TsaE is a bacterial protein needed to make threonylcarbamoyladenosine, a modified nucleoside in tRNA. The site addressed here consists mostly of loops, with some help from helices and strands, and the binder is an antibody Fv.

Target sequence: MVRPVRRCGSDEETQRAGEEFVHLVRAGDVVILNGPLGAGKTTFVKGLARGLGVRERVVSPTFTMVRDYATDGRGGITHLHHADVYRASGPGDILDLDLHEWREESALVVVEWGERAADLFGEVNLTVNFTPDDSTEARDLEVVGPESLARSGEIAHWEGR

Starting design: VH: QVQLVQSGAEVKKPGSSVKVSCKASGGTFSADTIHWVRQAPGQGLEWMGGIDVAYDTTDYNQRFKGRVTITADESTSTAYMELSSLRSEDTAVYYCAREDGDTDYRGLLDYWGQGTLVTVSS VL: DIVMTQTPLSLSVTPGQPASISCRSSQSVDNENGDPILHWYLQKPGQSPQLLIYFASNRASGVPDRFSGSGSGTDFTLKISRVEAEDVGVYYCMQSLQTPYTFGQGTKLEIK

The predicted pose of the binder on its target:
Amino acid sequence: MVRPVRRCGSDEETQRAGEEFVHLVRAGDVVILNGPLGAGKTTFVKGLARGLGVRERVVSPTFTMVRDYATDGRGGITHLHHADVYRASGPGDILDLDLHEWREESALVVVEWGERAADLFGEVNLTVNFTPDDSTEARDLEVVGPESLARSGEIAHWEGR
Amino acid sequence: QVQLVQSGAEVKKPGSSVKVSCKASGGTFSADTIHWVRQAPGQGLEWMGGIDVAYDTTDYNQRFKGRVTITADESTSTAYMELSSLRSEDTAVYYCAREDGDTDYRGLLDYWGQGTLVTVSS
Amino acid sequence: DIVMTQTPLSLSVTPGQPASISCRSSQSVDNENGDPILHWYLQKPGQSPQLLIYFASNRASGVPDRFSGSGSGTDFTLKISRVEAEDVGVYYCMQSLQTPYTFGQGTKLEIK
Repeated sequence: MVRPVRRCGSDEETQRAGEEFVHLVRAGDVVILNGPLGAGKTTFVKGLARGLGVRERVVSPTFTMVRDYATDGRGGITHLHHADVYRASGPGDILDLDLHEWREESALVVVEWGERAADLFGEVNLTVNFTPDDSTEARDLEVVGPESLARSGEIAHWEGR
Repeated sequence: QVQLVQSGAEVKKPGSSVKVSCKASGGTFSADTIHWVRQAPGQGLEWMGGIDVAYDTTDYNQRFKGRVTITADESTSTAYMELSSLRSEDTAVYYCAREDGDTDYRGLLDYWGQGTLVTVSS
Repeated sequence: DIVMTQTPLSLSVTPGQPASISCRSSQSVDNENGDPILHWYLQKPGQSPQLLIYFASNRASGVPDRFSGSGSGTDFTLKISRVEAEDVGVYYCMQSLQTPYTFGQGTKLEIK
């Protein structure tokens, strides 16, 4: 059994994978990024932000946990909410972020380390699992999404192209 | 190349305040978290707190609760640490250190300033 | 607070011989993915601390391969396969899993 994955051999390829990921998301979606430290999650978000026309420099939040970016409005997405819950001490810290305020009809929410908060979002639309290669800079990206998206072939197209 | 350059040594009286500066160059200051770590003479290292420059948000070691204030000025690429109500035990070298926000590494203090000696004596 | 305990606190080594420094934390410093959030710093005489090893086992840029780190959970080790004169200084472990970030007491390495 071979799981369909997109292999990225460099940061540039990871950023391109993020840029092209725009075609898999819709306004109001929540995307969870899972993987170890240094697996390329922030690099992926930089690509996704570029694909949404974000002009600001994208960096991972630290003590703040969430940052909002204006986009160019493509696909009805006018804002990107980039969250990093790495520093949360437990469910209470994540609840204090008022996650319902992030979910807007015109926003895309991307959460680094989001498995810690998955239950609190209520509905997670897409998950990207990062598996780094210990001996190279390569990493495998696996997209898990709703069955309708998987059956449409859009995930497989993103994986191949 | 990232550099952190701190203000010069200071001599202070008990009960006064000190404000140490940390000027960054060679990188993107707005992407950084700036941490402050002190070292009393002949002693180990003690984390005091830090500031996420982009969001102007702070986290402090509770040991210094109410006495330490960390700020940042993006226009000058400079972070500041102010310690109030100084005691003789606050005599130490104060370091700034940066955490790079451009990666998904967390809590990694990769570049350090040269240190600022603060001496508290009557 | 997570307490970091280093042993030994002082180490005197003949040049060319190995050295080993232990760091123990009062609770696990692994995150939920099993990544050890433990770093090693070297403070050479009269200098600021400098990053040596990050996330338990990764050498920082420019660090010689005679330095290696290992461990997970609560027990960590820094090894120097052959000590050189330039290795003198105080070695600190630090956890940054949670604030306050905390350091070990330091291990002073001297050449015998």

The site includes the target's glycine-rich G35–G40 loop, a stretch from R57 to T64, and charged residues such as K46, R67, D84 and E112. Numbering is sequential along each chain, with no antibody scheme. Every structure and binding effect here comes from computation, not experiment.

## Light-chain N33->P

In CDR-L1, N33 hydrogen-bonds to the target's G35 backbone and rests against its W113. How should N33->P rank against the starting design, our first running best?

Result: Level with it in predicted binding. Proline loses the hydrogen bond but still meets W113, suggesting that the bond adds little. Asparagine stays.

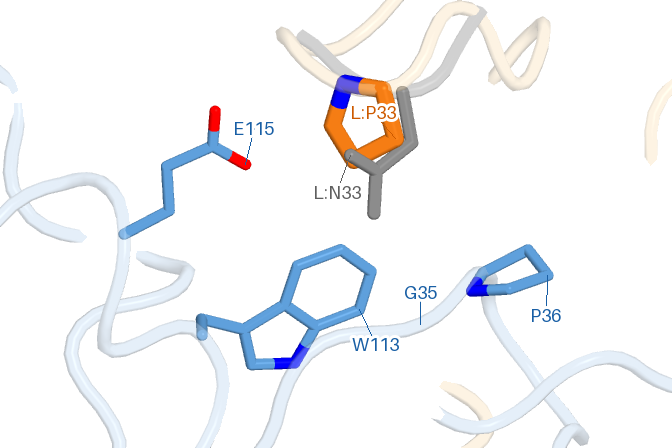
Light-chain N33->P near target G35 and W113, with the old side chain gray, the new one orange and target residues blue. In every panel, a dashed line is a polar contact in that particular model; the description keeps to bonds found in a majority of the models.

## Heavy-chain T33->E

T33, in CDR-H1, hydrogen-bonds to target T62 and lies against target F63. How does T33->E rate as a change to binding?

Result: Harmful, the prediction says. The mutant cannot be placed reliably on the target, so its contacts are unknown. Glutamate may be too long for a spot that fits threonine.

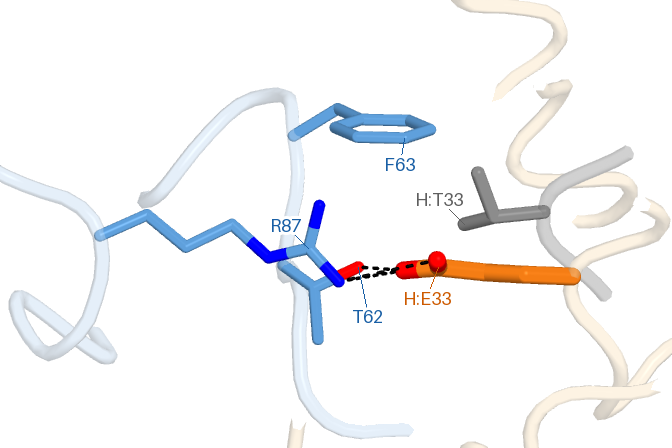
Heavy-chain T33->E with target T62, F63 and R87.

## Heavy-chain G101->D

The backbone of G101, in CDR-H3, hydrogen-bonds to the backbone of target S60. Does G101->D enhance binding?

Result: No, predicted binding is diminished. No dependable bound structure emerges. Such a close approach between backbones may need glycine's small size or flexibility.

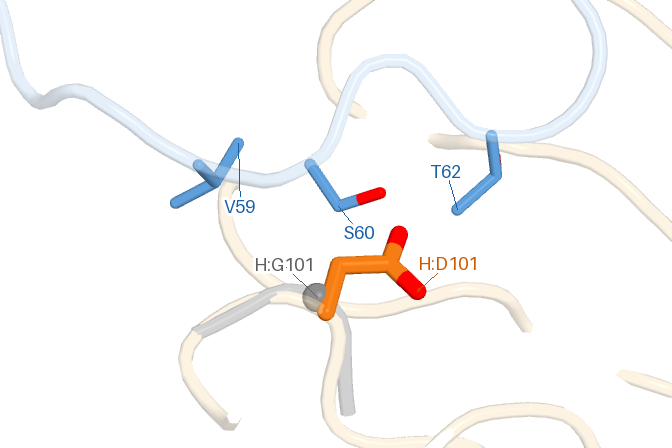
Heavy-chain G101->D with target V59, S60 and T62.

## Heavy-chain T57->F

In CDR-H2, T57 touches target F63 and T64 and hydrogen-bonds to the latter. Is T57->F better, worse or a tie?

Result: Worse, as computed. How this mutant sits is uncertain, but phenylalanine lacks the hydrogen-bonding hydroxyl, and its ring might crowd the target loop.

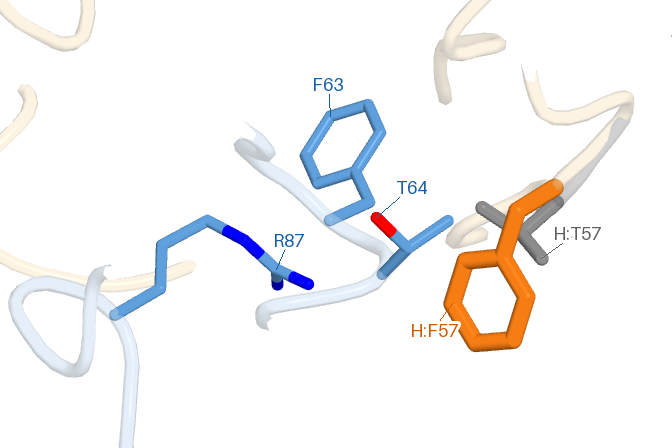
Heavy-chain T57->F with target F63, T64 and R87.

## Heavy-chain G50->M

G50, also in CDR-H2, only grazes target F63. Where should G50->M rank against the running best?

Result: Below it in predicted binding. The complex is too uncertain to read contacts from. Methionine often suits an aromatic neighbour, but there may be no room for it here.

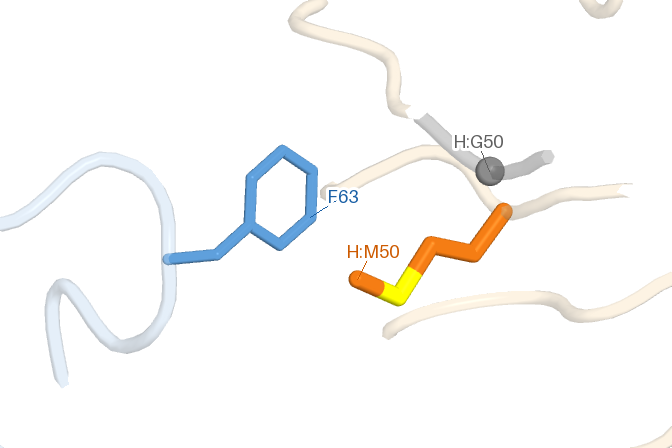
Heavy-chain G50->M beside target F63.

## Heavy-chain T33->F

Back in CDR-H1, T33->F puts an aromatic ring in place of the threonine that meets target T62 and F63. How does this mutation rate?

Result: Expected to harm binding. Like glutamate, phenylalanine yields no trustworthy placement. Both a charged and a hydrophobic replacement lose, which suggests that threonine's compact shape or its hydroxyl matters.

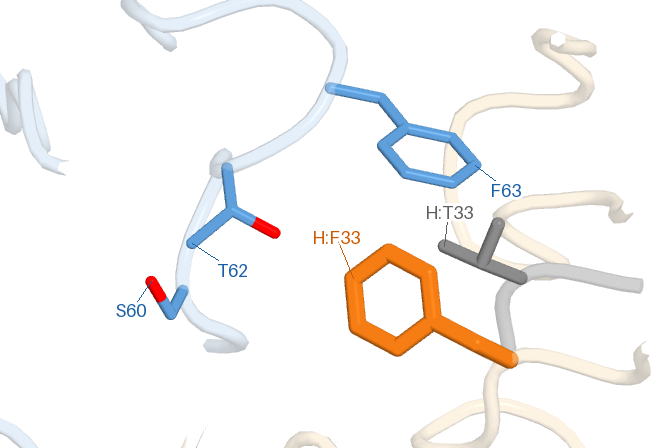
Heavy-chain T33->F with target S60, T62 and F63.

## Light-chain N33->L

N33->L swaps the asparagine touching target G35 and W113 for a nonpolar residue of similar size. Is binding enhanced?

Result: No, predicted binding is essentially unaltered, and asparagine stays. Leucine keeps the W113 contact but drops the bond to G35, while light-chain D35 loses its bond to the target's L37 backbone. As with proline, touching W113 appears sufficient.

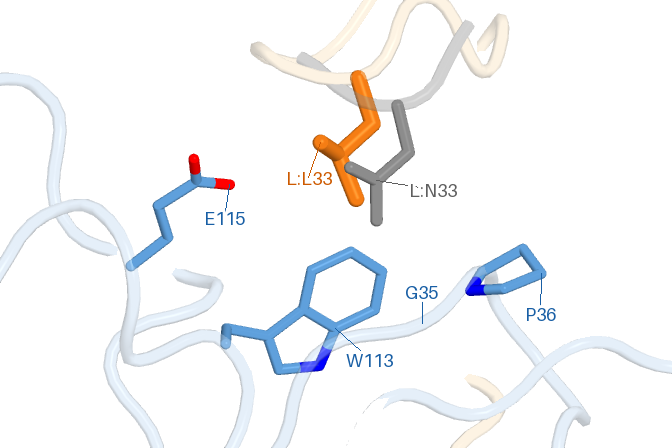
Light-chain N33->L with target G35, P36 and W113.

## Heavy-chain E99->W

E99, in CDR-H3, forms a salt bridge with target R87. Which tag fits E99->W: better, worse or tie?

Result: Worse, by prediction. The mutant has no well-defined binding position. Tryptophan removes a charge and adds considerable bulk, and either could be responsible.

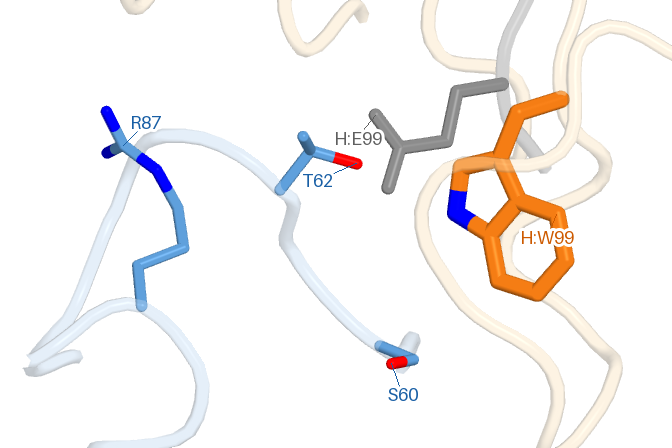
Heavy-chain E99->W with target S60, T62 and R87.

## Heavy-chain G50->Y

G50->Y introduces a ring where glycine just brushes target F63. How should this mutant rank against the running best?

Result: Far below it in predicted binding, again without a reliable complex. With methionine worse and the more rigid tyrosine much worse, crowding is the likely explanation.

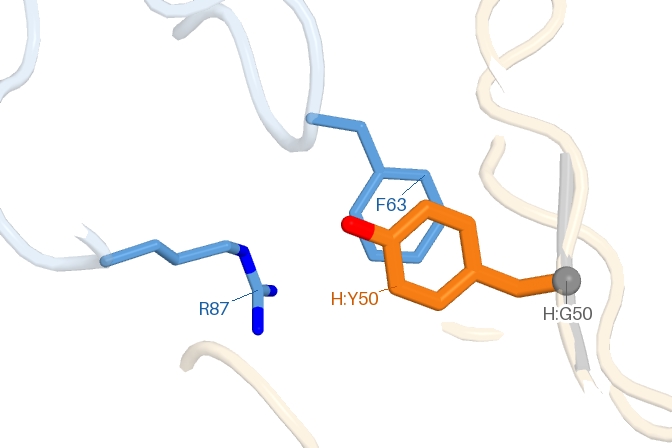
Heavy-chain G50->Y, laid onto the earlier design's pose, with target F63 and R87.

## Heavy-chain D104->I

In CDR-H3, D104 sits against target G38, hydrogen-bonds to the backbones of target G38 and K41, and forms a salt bridge with that lysine. How does D104->I rate?

Result: Most likely neutral for modelled binding, so aspartate stays. Isoleucine keeps only the packing against G38, which heavy-chain Y105 no longer touches. Heavy-chain H35 and W47 now reach target F63, and heavy-chain D52 reaches target P61, perhaps offsetting the lost polar bonds.

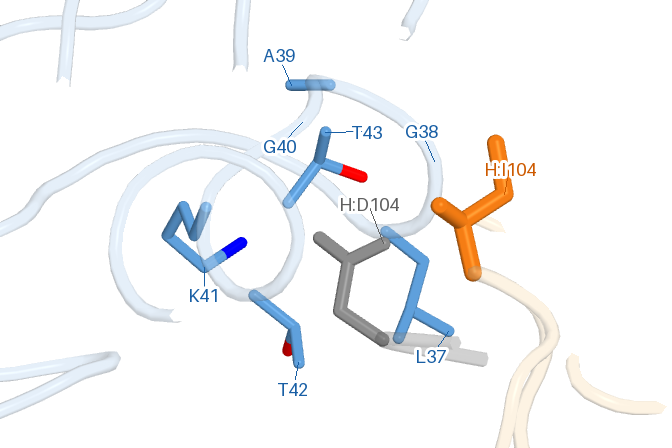
Heavy-chain D104->I with target L37 through T43.

## Heavy-chain Y55->D

Y55, in CDR-H2, lies against target P61, T64 and R67. Does Y55->D enhance binding?

Result: Yes, predicted binding is enhanced, and this mutant becomes the running best. Aspartate touches T64 and hydrogen-bonds to it. Heavy-chain D52 gains contact with P61 and a bond to the T64 backbone, while heavy-chain H35 meets target F63. A small acid plausibly fits this polar patch better, especially near positively charged R67. The gain comes despite the loss of heavy-chain E99's salt bridge to target R87 and heavy-chain D102's backbone bond to target K46.

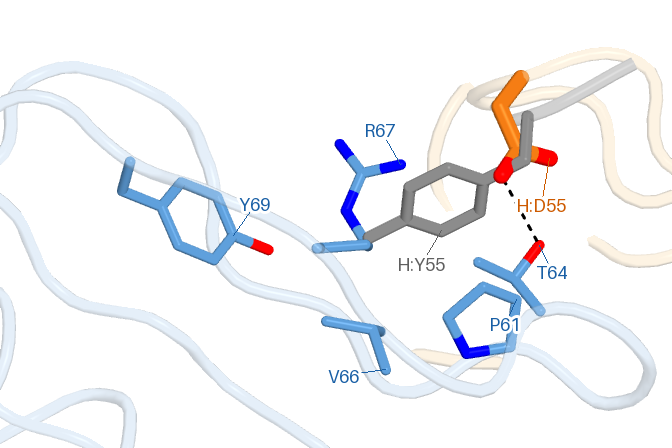
Heavy-chain Y55->D with target P61, T64 and R67.

## Heavy-chain R106->Y

With Y55->D carried forward, R106 in CDR-H3 forms salt bridges with target D84 and E112. It also hydrogen-bonds to target T42 and S60 and leans on target L37 and Y86. Is R106->Y better, worse or a tie?

Result: Worse in predicted binding. Tyrosine touches target L37, D84, Y86 and W113 and hydrogen-bonds to both acids, but the salt bridges and the bonds to T42 and S60 disappear. This acidic pocket probably prefers a positive charge.

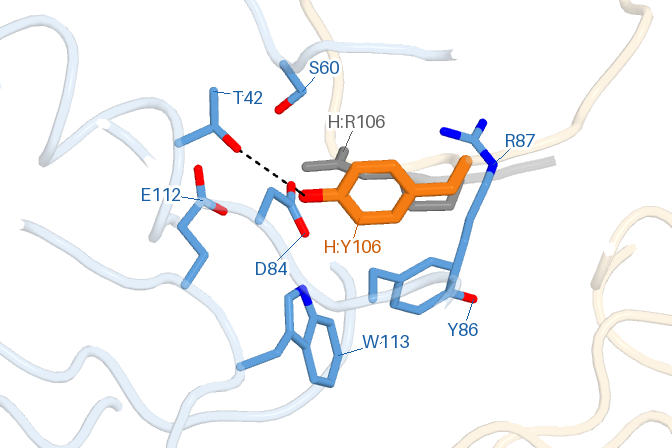
Heavy-chain R106->Y with target D84, Y86, E112 and W113.

## Heavy-chain D102->Y

D102, in CDR-H3, rests against target K46 and forms salt bridges with it and target R57. Where should D102->Y rank against the running best?

Result: Far below it, as computed. Tyrosine touches target K46, R57 and V59, hydrogen-bonding to R57 and, through its backbone, to K46. Contacts around target F63 also shift. The new packing apparently cannot replace a negative charge between basic side chains.

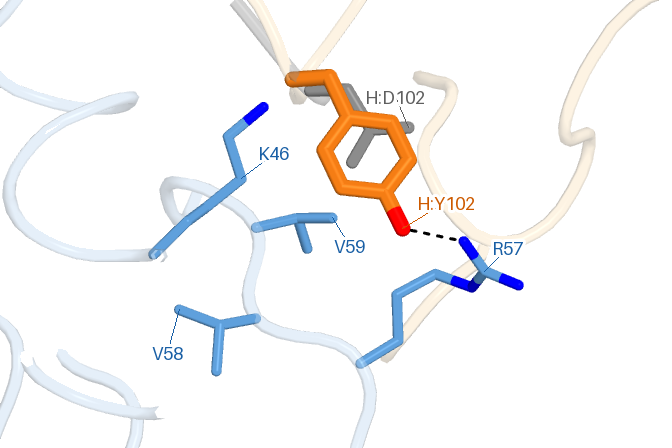
Heavy-chain D102->Y with target K46, R57 and V59.

## Heavy-chain T28->W

T28, in CDR-H1, touches target R57. How does T28->W rate as a change to binding?

Result: Predicted to be beneficial, and it joins Y55->D in the running best. Tryptophan also contacts R57, and its broad ring may offer arginine a cation–π partner. Elsewhere, heavy-chain D52 and D55 gain salt bridges with target R67, and D52 shifts its packing from target P61 and F63 to T62. The benefit may therefore be partly indirect.

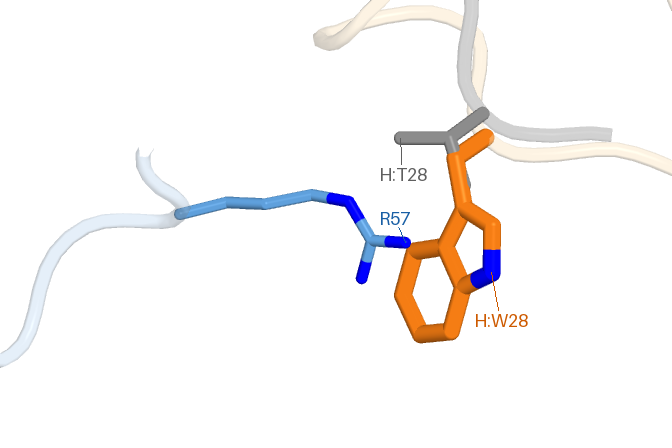
Heavy-chain T28->W beside target R57.

## The final design

The overall best is heavy-chain T28->W + Y55->D. It is predicted to bind far better than the starting design, with moderate confidence in the modelled interface.

Final sequence: VH: QVQLVQSGAEVKKPGSSVKVSCKASGGWFSADTIHWVRQAPGQGLEWMGGIDVADDTTDYNQRFKGRVTITADESTSTAYMELSSLRSEDTAVYYCAREDGDTDYRGLLDYWGQGTLVTVSS VL: DIVMTQTPLSLSVTPGQPASISCRSSQSVDNENGDPILHWYLQKPGQSPQLLIYFASNRASGVPDRFSGSGSGTDFTLKISRVEAEDVGVYYCMQSLQTPYTFGQGTKLEIK

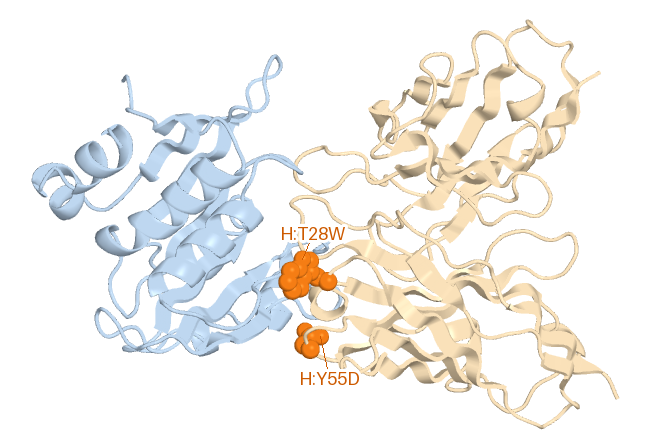
The whole final complex, with the target pale blue, the binder pale orange and heavy-chain T28->W + Y55->D as orange spheres.

## What TsaE wants from a binder

The predictions favor matched charges in CDR-H3: an acid at heavy-chain 102 for target K46 and R57, and arginine at heavy-chain 106 for target D84 and E112. Tyrosine is a poor substitute at either. They also favor a small acid at heavy-chain 55, near target T64 and R67, and tryptophan at heavy-chain 28, against target R57.

Along target S60–T64, the predictions favor keeping side chains small, with threonine at heavy-chain 33 and 57 and glycine at heavy-chain 50 and 101. Added bulk fares badly there, as it does at heavy-chain 99, whose salt bridge itself appears dispensable. Light-chain 33 and heavy-chain 104 are more forgiving, accepting the nonpolar replacements tried with little change in predicted binding.